Q: How does an antibody grip a surface where acidic and polar side chains are mixed with hydrophobic ones? That is the problem posed by this response regulator receiver domain-containing protein from Algoriphagus.

The target sequence is: MLSTPIHRILLLDDDRIQKILTEKRLLKINSGIEFVYFDLPSKALDYLKTEQVDVLLVDLNLPEMSGWEFVDEVEKVSSKSKVILQSGSVEKEELHRANSDVRISDIFEKPLSESDLRSILGL

The starting antibody Fv is: VH: EVQLVQSGAEVKKPGSSVKVSCKASGYTFRFRPIHWVRQAPGQGLEWIGEIIPAFAETKYNQKFKDRATLTVDKSTSTAYMELSSLRSEDTAVYYCARREGVNRHGPLGVWGQGTLVTVSS VL: DIQMTQSPSSVSASVGDRVTITCKASQSIDKYLAWYQQKPGKSPKLLIYKVGNRYSGVPSRFSDSGSGTDFTLTISSLQPEDFATYFCQQHYSLPLTFGGGTKVEIK

Backbone model:
Amino acid sequence: MLSTPIHRILLLDDDRIQKILTEKRLLKINSGIEFVYFDLPSKALDYLKTEQVDVLLVDLNLPEMSGWEFVDEVEKVSSKSKVILQSGSVEKEELHRANSDVRISDIFEKPLSESDLRSILGL
Amino acid sequence: EVQLVQSGAEVKKPGSSVKVSCKASGYTFRFRPIHWVRQAPGQGLEWIGEIIPAFAETKYNQKFKDRATLTVDKSTSTAYMELSSLRSEDTAVYYCARREGVNRHGPLGVWGQGTLVTVSS
Amino acid sequence: DIQMTQSPSSVSASVGDRVTITCKASQSIDKYLAWYQQKPGKSPKLLIYKVGNRYSGVPSRFSDSGSGTDFTLTISSLQPEDFATYFCQQHYSLPLTFGGGTKVEIK
Repeated sequence: MLSTPIHRILLLDDDRIQKILTEKRLLKINSGIEFVYFDLPSKALDYLKTEQVDVLLVDLNLPEMSGWEFVDEVEKVSSKSKVILQSGSVEKEELHRANSDVRISDIFEKPLSESDLRSILGL
Repeated sequence: EVQLVQSGAEVKKPGSSVKVSCKASGYTFRFRPIHWVRQAPGQGLEWIGEIIPAFAETKYNQKFKDRATLTVDKSTSTAYMELSSLRSEDTAVYYCARREGVNRHGPLGVWGQGTLVTVSS
Repeated sequence: DIQMTQSPSSVSASVGDRVTITCKASQSIDKYLAWYQQKPGKSPKLLIYKVGNRYSGVPSRFSDSGSGTDFTLTISSLQPEDFATYFCQQHYSLPLTFGGGTKVEIK
């Protein structure tokens, strides 16, 4: 279990139902977590220019750009954030890509279970 | 909590096979690689291989490629290591360990308790 | 395969001593080195990974340094529970390889 303390999590997902479910489950585990949500990559990038988050939880399918392209853009903003990918279905190619990319800490299938969220929080 | 619980000690004869189990709990099993490592009595640690449960993808240490078989049962969150054509030098404690995160450069953070396999006539 | 050479093979030390263990890789592994503690009859316990990253619950008296091929684990003030065998391990590439171990014994 990695020991970096987690105070602020950003979710980037254009599915509002996933936002509600993720937020509810996350706050049930630790009500002190600051949950930040964007449905557009461009808005999330603007936020990250001036704010730090401990975890970036990024959907692979997004408007404007893919989750992979978003990770490329986040690197330009010099983020120290732990990057975690999520998808409705994780195919073999996506798993291999995540396995080989040092910027990616983890990958999960939506909807994220309580167990998945505990893993993200290092619990 | 995250745990890896292994099957009990085994005594085997040369030429036979052994299958060690490693039951995972406390996390989503399918995307986190399970590694197998052994330790002969009084010796260092030797990597056998890894398996990624989601697609049962394996990679083996060349030394063990022809004798080791790693498998998983996703329905029970259990990984297995089978070693065939056993010899006395295969006497060791066999460990399963989970890689932290999906990245190939992640460390081995969670270890099973070990399974002693003794190979003798 | 990346060979990991660990020294010394044993250290005789007293509580409160500073203990230093070295590990050398046969080729560059960047900072992808891990240190494990193992007590008799127990599984290895991860202490530090990717040089400088202490695993959860590991006391701050454990630290490491190095990059490339030469690495050092330091225990700043040895405690009674620190008498154990320590292994380095590169986590840069497969096959994963381990140092031969360093047994830290009470003097």

A: The structures here are predictions, and every verdict on whether an edit helps, hurts or leaves binding unchanged is computed rather than measured. Numbering runs sequentially along each chain. Antibody residues carry VH or VL, and unprefixed residues are the target's.

At the start, VH F31 and VH F55 lie against L95, while VH R30, VH R32 and VH E57 form salt bridges with E109, D106 and K92, respectively. CDR-H3 meets the stretch from A98 to I107, and VL meets the target's N-terminus.

Q: What does VH R104K + VH G106A do?

A: This mutant ranks better and becomes the current lead. The lysine keeps the arginine's packing and backbone hydrogen bond with N99, and VH position 106 has no stable target contact either way. Nearby, the VH V102 backbone gains a bond to D106, and VH H105 replaces VH N103 against target V102. The loop may settle differently, though neither edit can be credited alone.

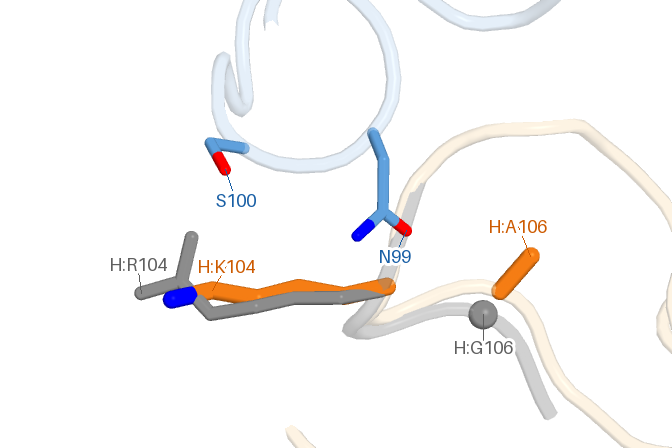
VH R104K + VH G106A near N99 and S100, with old side chains gray, new ones orange and target residues blue. Throughout, dashed lines are the polar contacts of just the one model drawn; the text goes by what most predictions agree on, which may be fewer bonds.

Q: And VH Y27S + VH R32Y?

A: It is far less likely to bind than the current lead, by the model. The salt bridge to D106 becomes a tyrosine hydrogen bond with packing, while VH position 27 still only grazes S115. VH I52 and VH V102 reach L95, but VH T28 loses its bond to D116 and VH E57 its salt bridge to K92. Either edit might be reshaping CDR-H1.

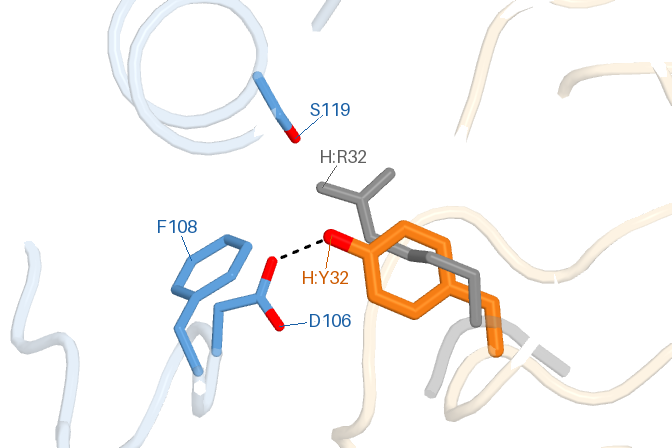
VH R32Y with target D106, F108 and S119.

Q: What about VH R99E + VH N103D?

A: The pair is predicted to be very damaging. In the current lead, VH R99 brushes N99 and VH N103 hydrogen-bonds to the backbone of D101 and I104. The mutant cannot be placed reliably, so its contacts are unknown. Added negative charge near D101 and D106 is a plausible cause.

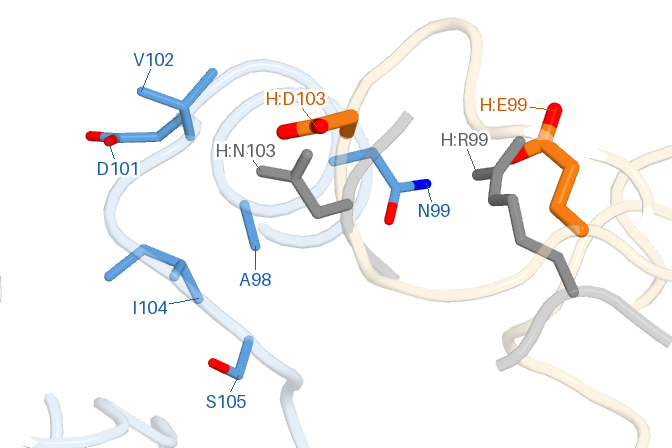
VH R99E + VH N103D with target N99, D101, V102 and I104.

Q: How does VH E57Q + VL Y55I fare?

A: It ranks about the same, so the current lead stays. Glutamine gives up the K92 salt bridge but still rests against K92 and bonds to H96. Isoleucine only skims M1 and L2, where tyrosine lay against M1. Neither that charge pair nor that ring appears essential.

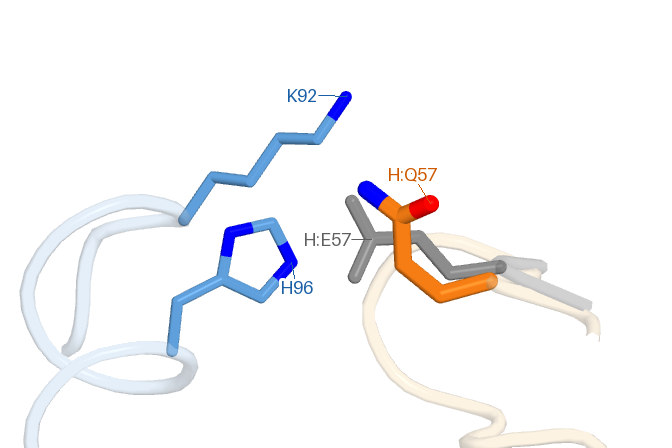
VH E57Q with target K92 and H96.

Q: What happens with VH R30K + VH R32L?

A: This mutant is superior by the score and is carried forward. Lysine preserves the E109 salt bridge, whereas leucine surrenders the one to D106 and hardly reaches that residue. VH F31 gains contact with I107, and VH I52 and VH V102 with L95. That hydrophobic packing may outweigh the polar losses, which include the K92 salt bridge and the VH V102 backbone bond to D106.

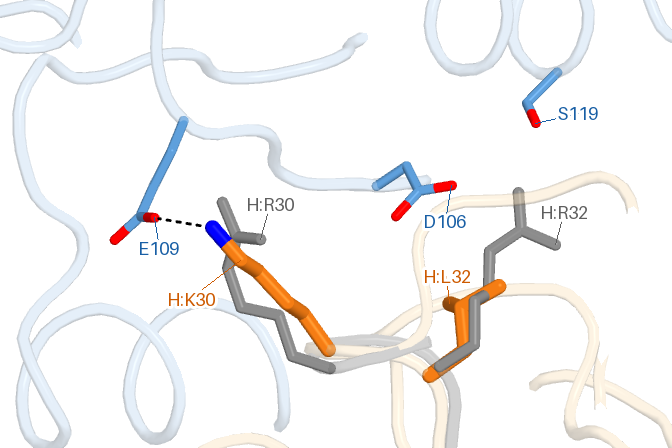
VH R30K + VH R32L with target D106, E109 and S119.

Q: And VH V102N + VH N103L?

A: They are predicted to weaken binding greatly. The valine lay against L95, A98 and D106, its backbone bonded to N99 and S105; asparagine bonds to D106 and I107 instead. Leucine trades the bond to the D101 backbone for packing. The pose shifts, taking VH F31 off L95 and I107 and breaking the VH T28 bond to D116, so the new contacts seem to come at the wider interface's expense.

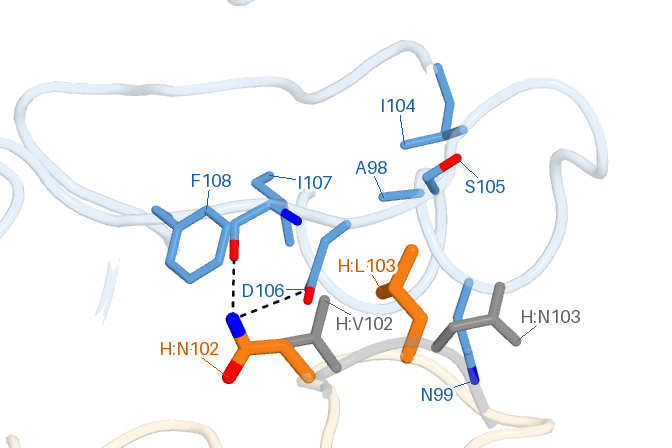
VH V102N + VH N103L near N99, D106 and I107, with the old binder overlaid on the new pose.

Q: What of VH V102T + VL G52V?

A: It ranks far worse. Threonine is about valine's size and keeps the S105 backbone bond, but exchanges the A98 packing and N99 bond for bonds to D106 and I107. VH F31 also leaves I107. A hydroxyl may suit this partly hydrophobic spot poorly, although VL V52, with no lasting target contact, could do harm indirectly.

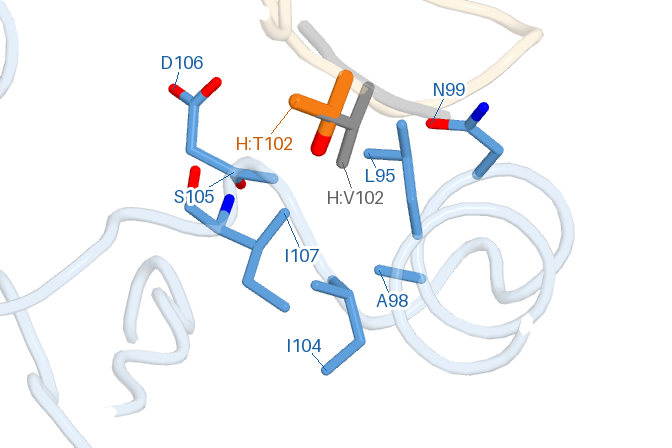
VH V102T with target L95, A98, S105, D106 and I107.

Q: How about VH T28N + VL R54N?

A: This mutant is inferior by the score. VH N28 fails to reproduce threonine's hydrogen bond to D116, and VL N54 loses arginine's faint contact with L2 and S3. VH I52 and VH V102 also slip off L95. Asparagine is polar too, but its geometry may not fit D116.

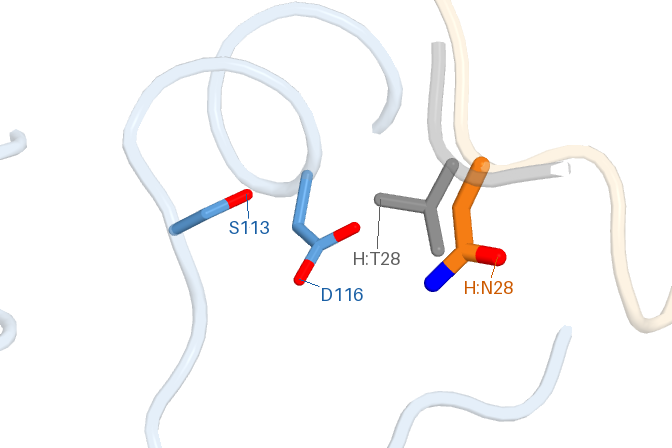
VH T28N with target S113 and D116.

Q: And VH L32I + VL G52S?

A: It is less likely to bind, by the model. Isoleucine grazes D106 just as leucine does, and VL position 52 still has no stable partner on the target. The contacts do not explain the drop.

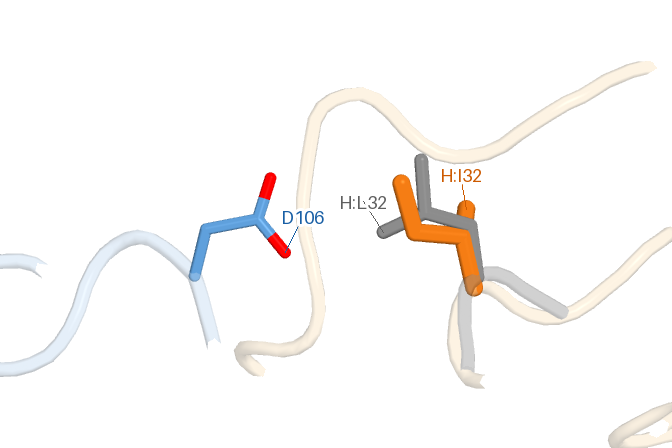
VH L32I with target D106.

Q: What does VH N103H + VH K104Y do?

A: The pair is predicted to be tolerated, ranking about level with the current lead without replacing it. Histidine bonds to the backbone of target V102 where asparagine used that of D101. Tyrosine retains the backbone bond to N99 and lies against N99 and S100, while VH V102 leaves L95. Larger side chains seem acceptable here when such bonds survive.

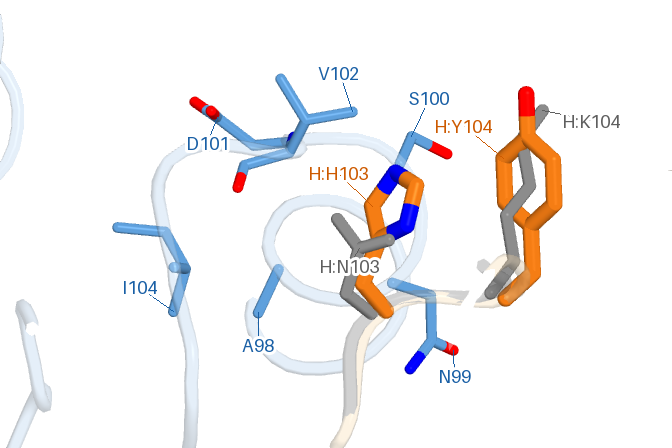
VH N103H + VH K104Y with target N99, S100, D101 and V102.

Q: What about VH P33A + VH L108I?

A: This mutant is predicted to be advantageous and becomes the current lead. Neither position holds a steady contact with the target, before or after. VH E57 regains packing against K92, while VH I52 and VH V102 lose L95. These contacts give no clear explanation; an effect on loop shape or internal packing is possible.

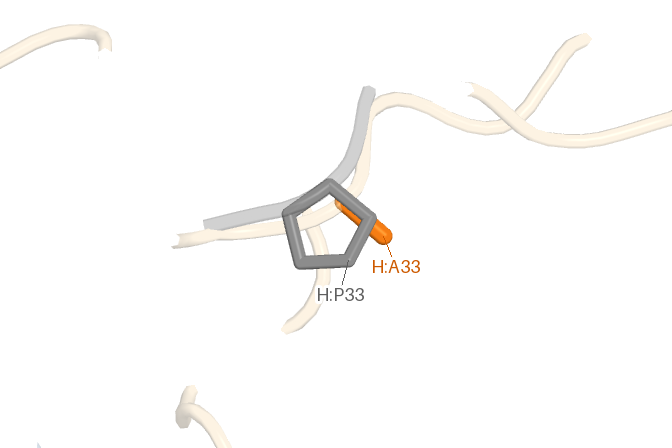
VH P33A, with no target residue near enough to be drawn.

Q: And VH T28N + VH N103M?

A: It is far inferior by the score. The bond to D116 disappears again, and methionine still touches target V102 but makes no bond to the D101 backbone. VH V102 also loses its bond to N99, and VL S56 its packing against M1. Losing hydrogen bonds in two loops may explain the size of the drop.

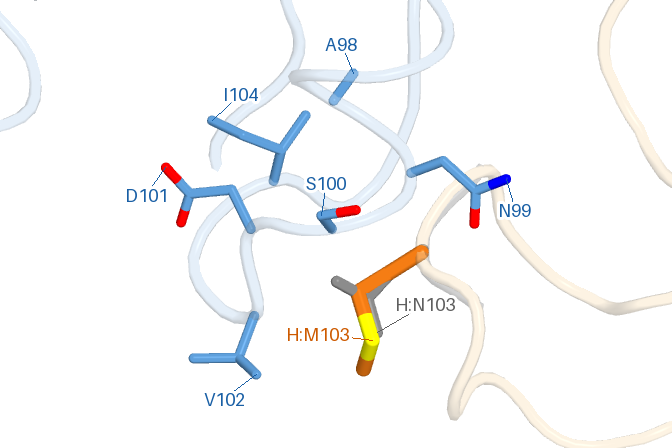
VH N103M with target N99, D101, V102 and I104.

Q: How does VH F31K + VH A54H fare?

A: It is predicted to weaken binding sharply, and no trustworthy pose emerges. In the current lead, the phenylalanine sits against V90, L95, I107 and E109, and the alanine lightly touches L95. Lysine probably suits that largely nonpolar patch poorly, and histidine may crowd its edge.

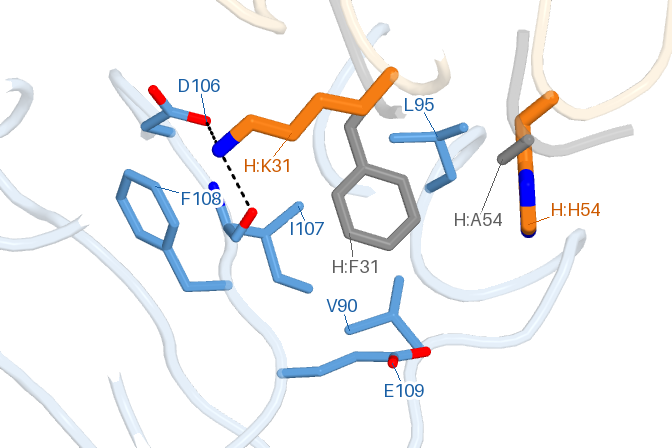
VH F31K + VH A54H with target V90, L95, I107 and E109.

Q: What happens with VH R99Q + VH K104P?

A: The mutant ranks far worse. Proline touches N99 through V102 but lacks lysine's backbone bond to N99, perhaps because it has no amide hydrogen. VH N103 switches from D101 to I104, and VL loses packing against M1 and L2, although the K92 salt bridge returns. Glutamine drops arginine's slight contact with N99 and may share the blame.

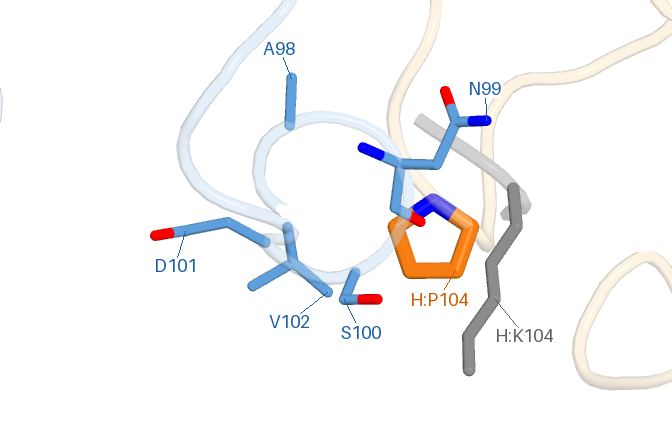
VH K104P with target N99, S100, D101 and V102.

Q: And VH N103I + VL R54Y?

A: By the model, it is much less likely to bind. Isoleucine loses the bond to D101 and makes only glancing contacts, and neighbouring VH V102 loses its backbone bonds to N99 and S105. The tyrosine settles against L2, which arginine only brushed, but that apparently cannot offset a loosened CDR-H3.

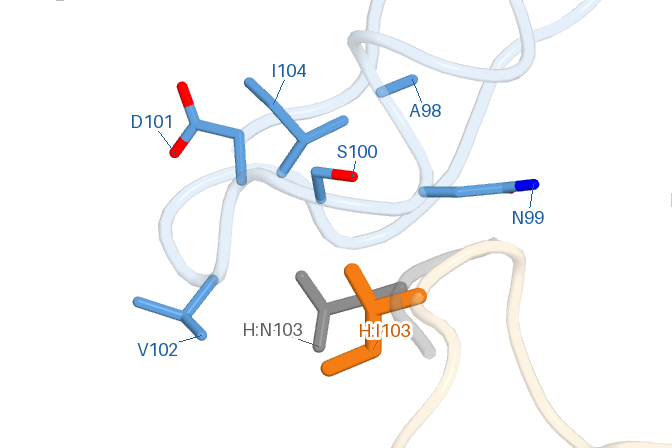
VH N103I with target A98, N99, D101, V102 and I104.

Q: What about VH E57H + VL Y49I?

A: It ranks worse. Histidine keeps neither glutamate's packing against K92 and H96 nor its bond to H96, and isoleucine contacts M1 where tyrosine contacted L2. The lost hold on the helix is a plausible cause, though the edits are not separated.

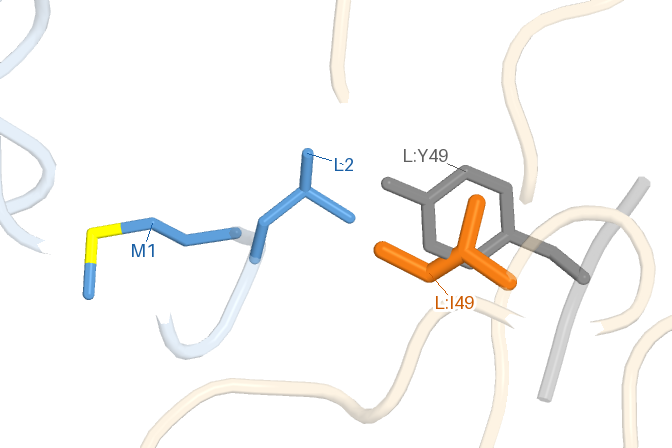
VL Y49I with target M1 and L2.

Q: Which design is best overall?

A: It carries VH R30K + VH R32L + VH P33A + VH R104K + VH G106A + VH L108I, with VL unchanged. It ranks far better than the start, and its interface is predicted with confidence.

Its sequence is: VH: EVQLVQSGAEVKKPGSSVKVSCKASGYTFKFLAIHWVRQAPGQGLEWIGEIIPAFAETKYNQKFKDRATLTVDKSTSTAYMELSSLRSEDTAVYYCARREGVNKHAPIGVWGQGTLVTVSS VL: DIQMTQSPSSVSASVGDRVTITCKASQSIDKYLAWYQQKPGKSPKLLIYKVGNRYSGVPSRFSDSGSGTDFTLTISSLQPEDFATYFCQQHYSLPLTFGGGTKVEIK

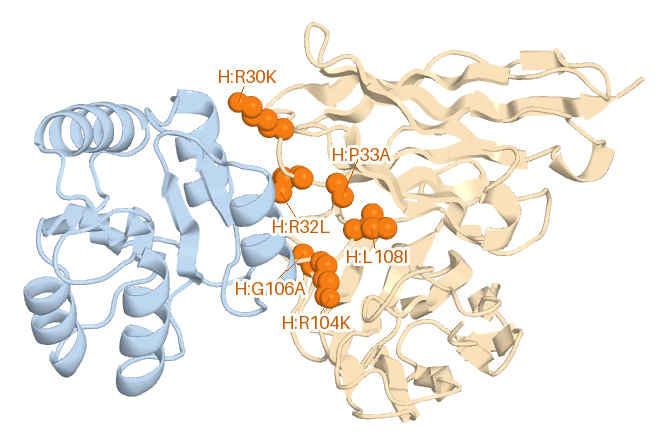
The final complex, with the target pale blue, the binder pale orange and side chains that differ from the start as orange spheres.

Q: So what does this target want from a binder?

A: The predictions favor hydrophobic packing bordered by precise hydrogen bonds, though paired edits make each position's preference an inference. The packing comes from aromatic VH F31 and VH F55 around L95, and from small, nonpolar VH V102 against A98 and I107. CDR-H3 does best with its backbone bonded to N99 and S105, and with a side chain at VH 103 that can bond to the target backbone, as asparagine and histidine do.

Around these, they favor threonine at VH 28 for D116, a positive charge at VH 30 for E109, and glutamate or glutamine at VH 57 for H96, with VL covering M1 and L2. Leucine serves at VH 32, and salt bridges to D106 and K92 appear dispensable.

They disfavor lysine at VH 31, polar side chains at VH 102, acidic or nonpolar ones at VH 103, and proline at VH 104.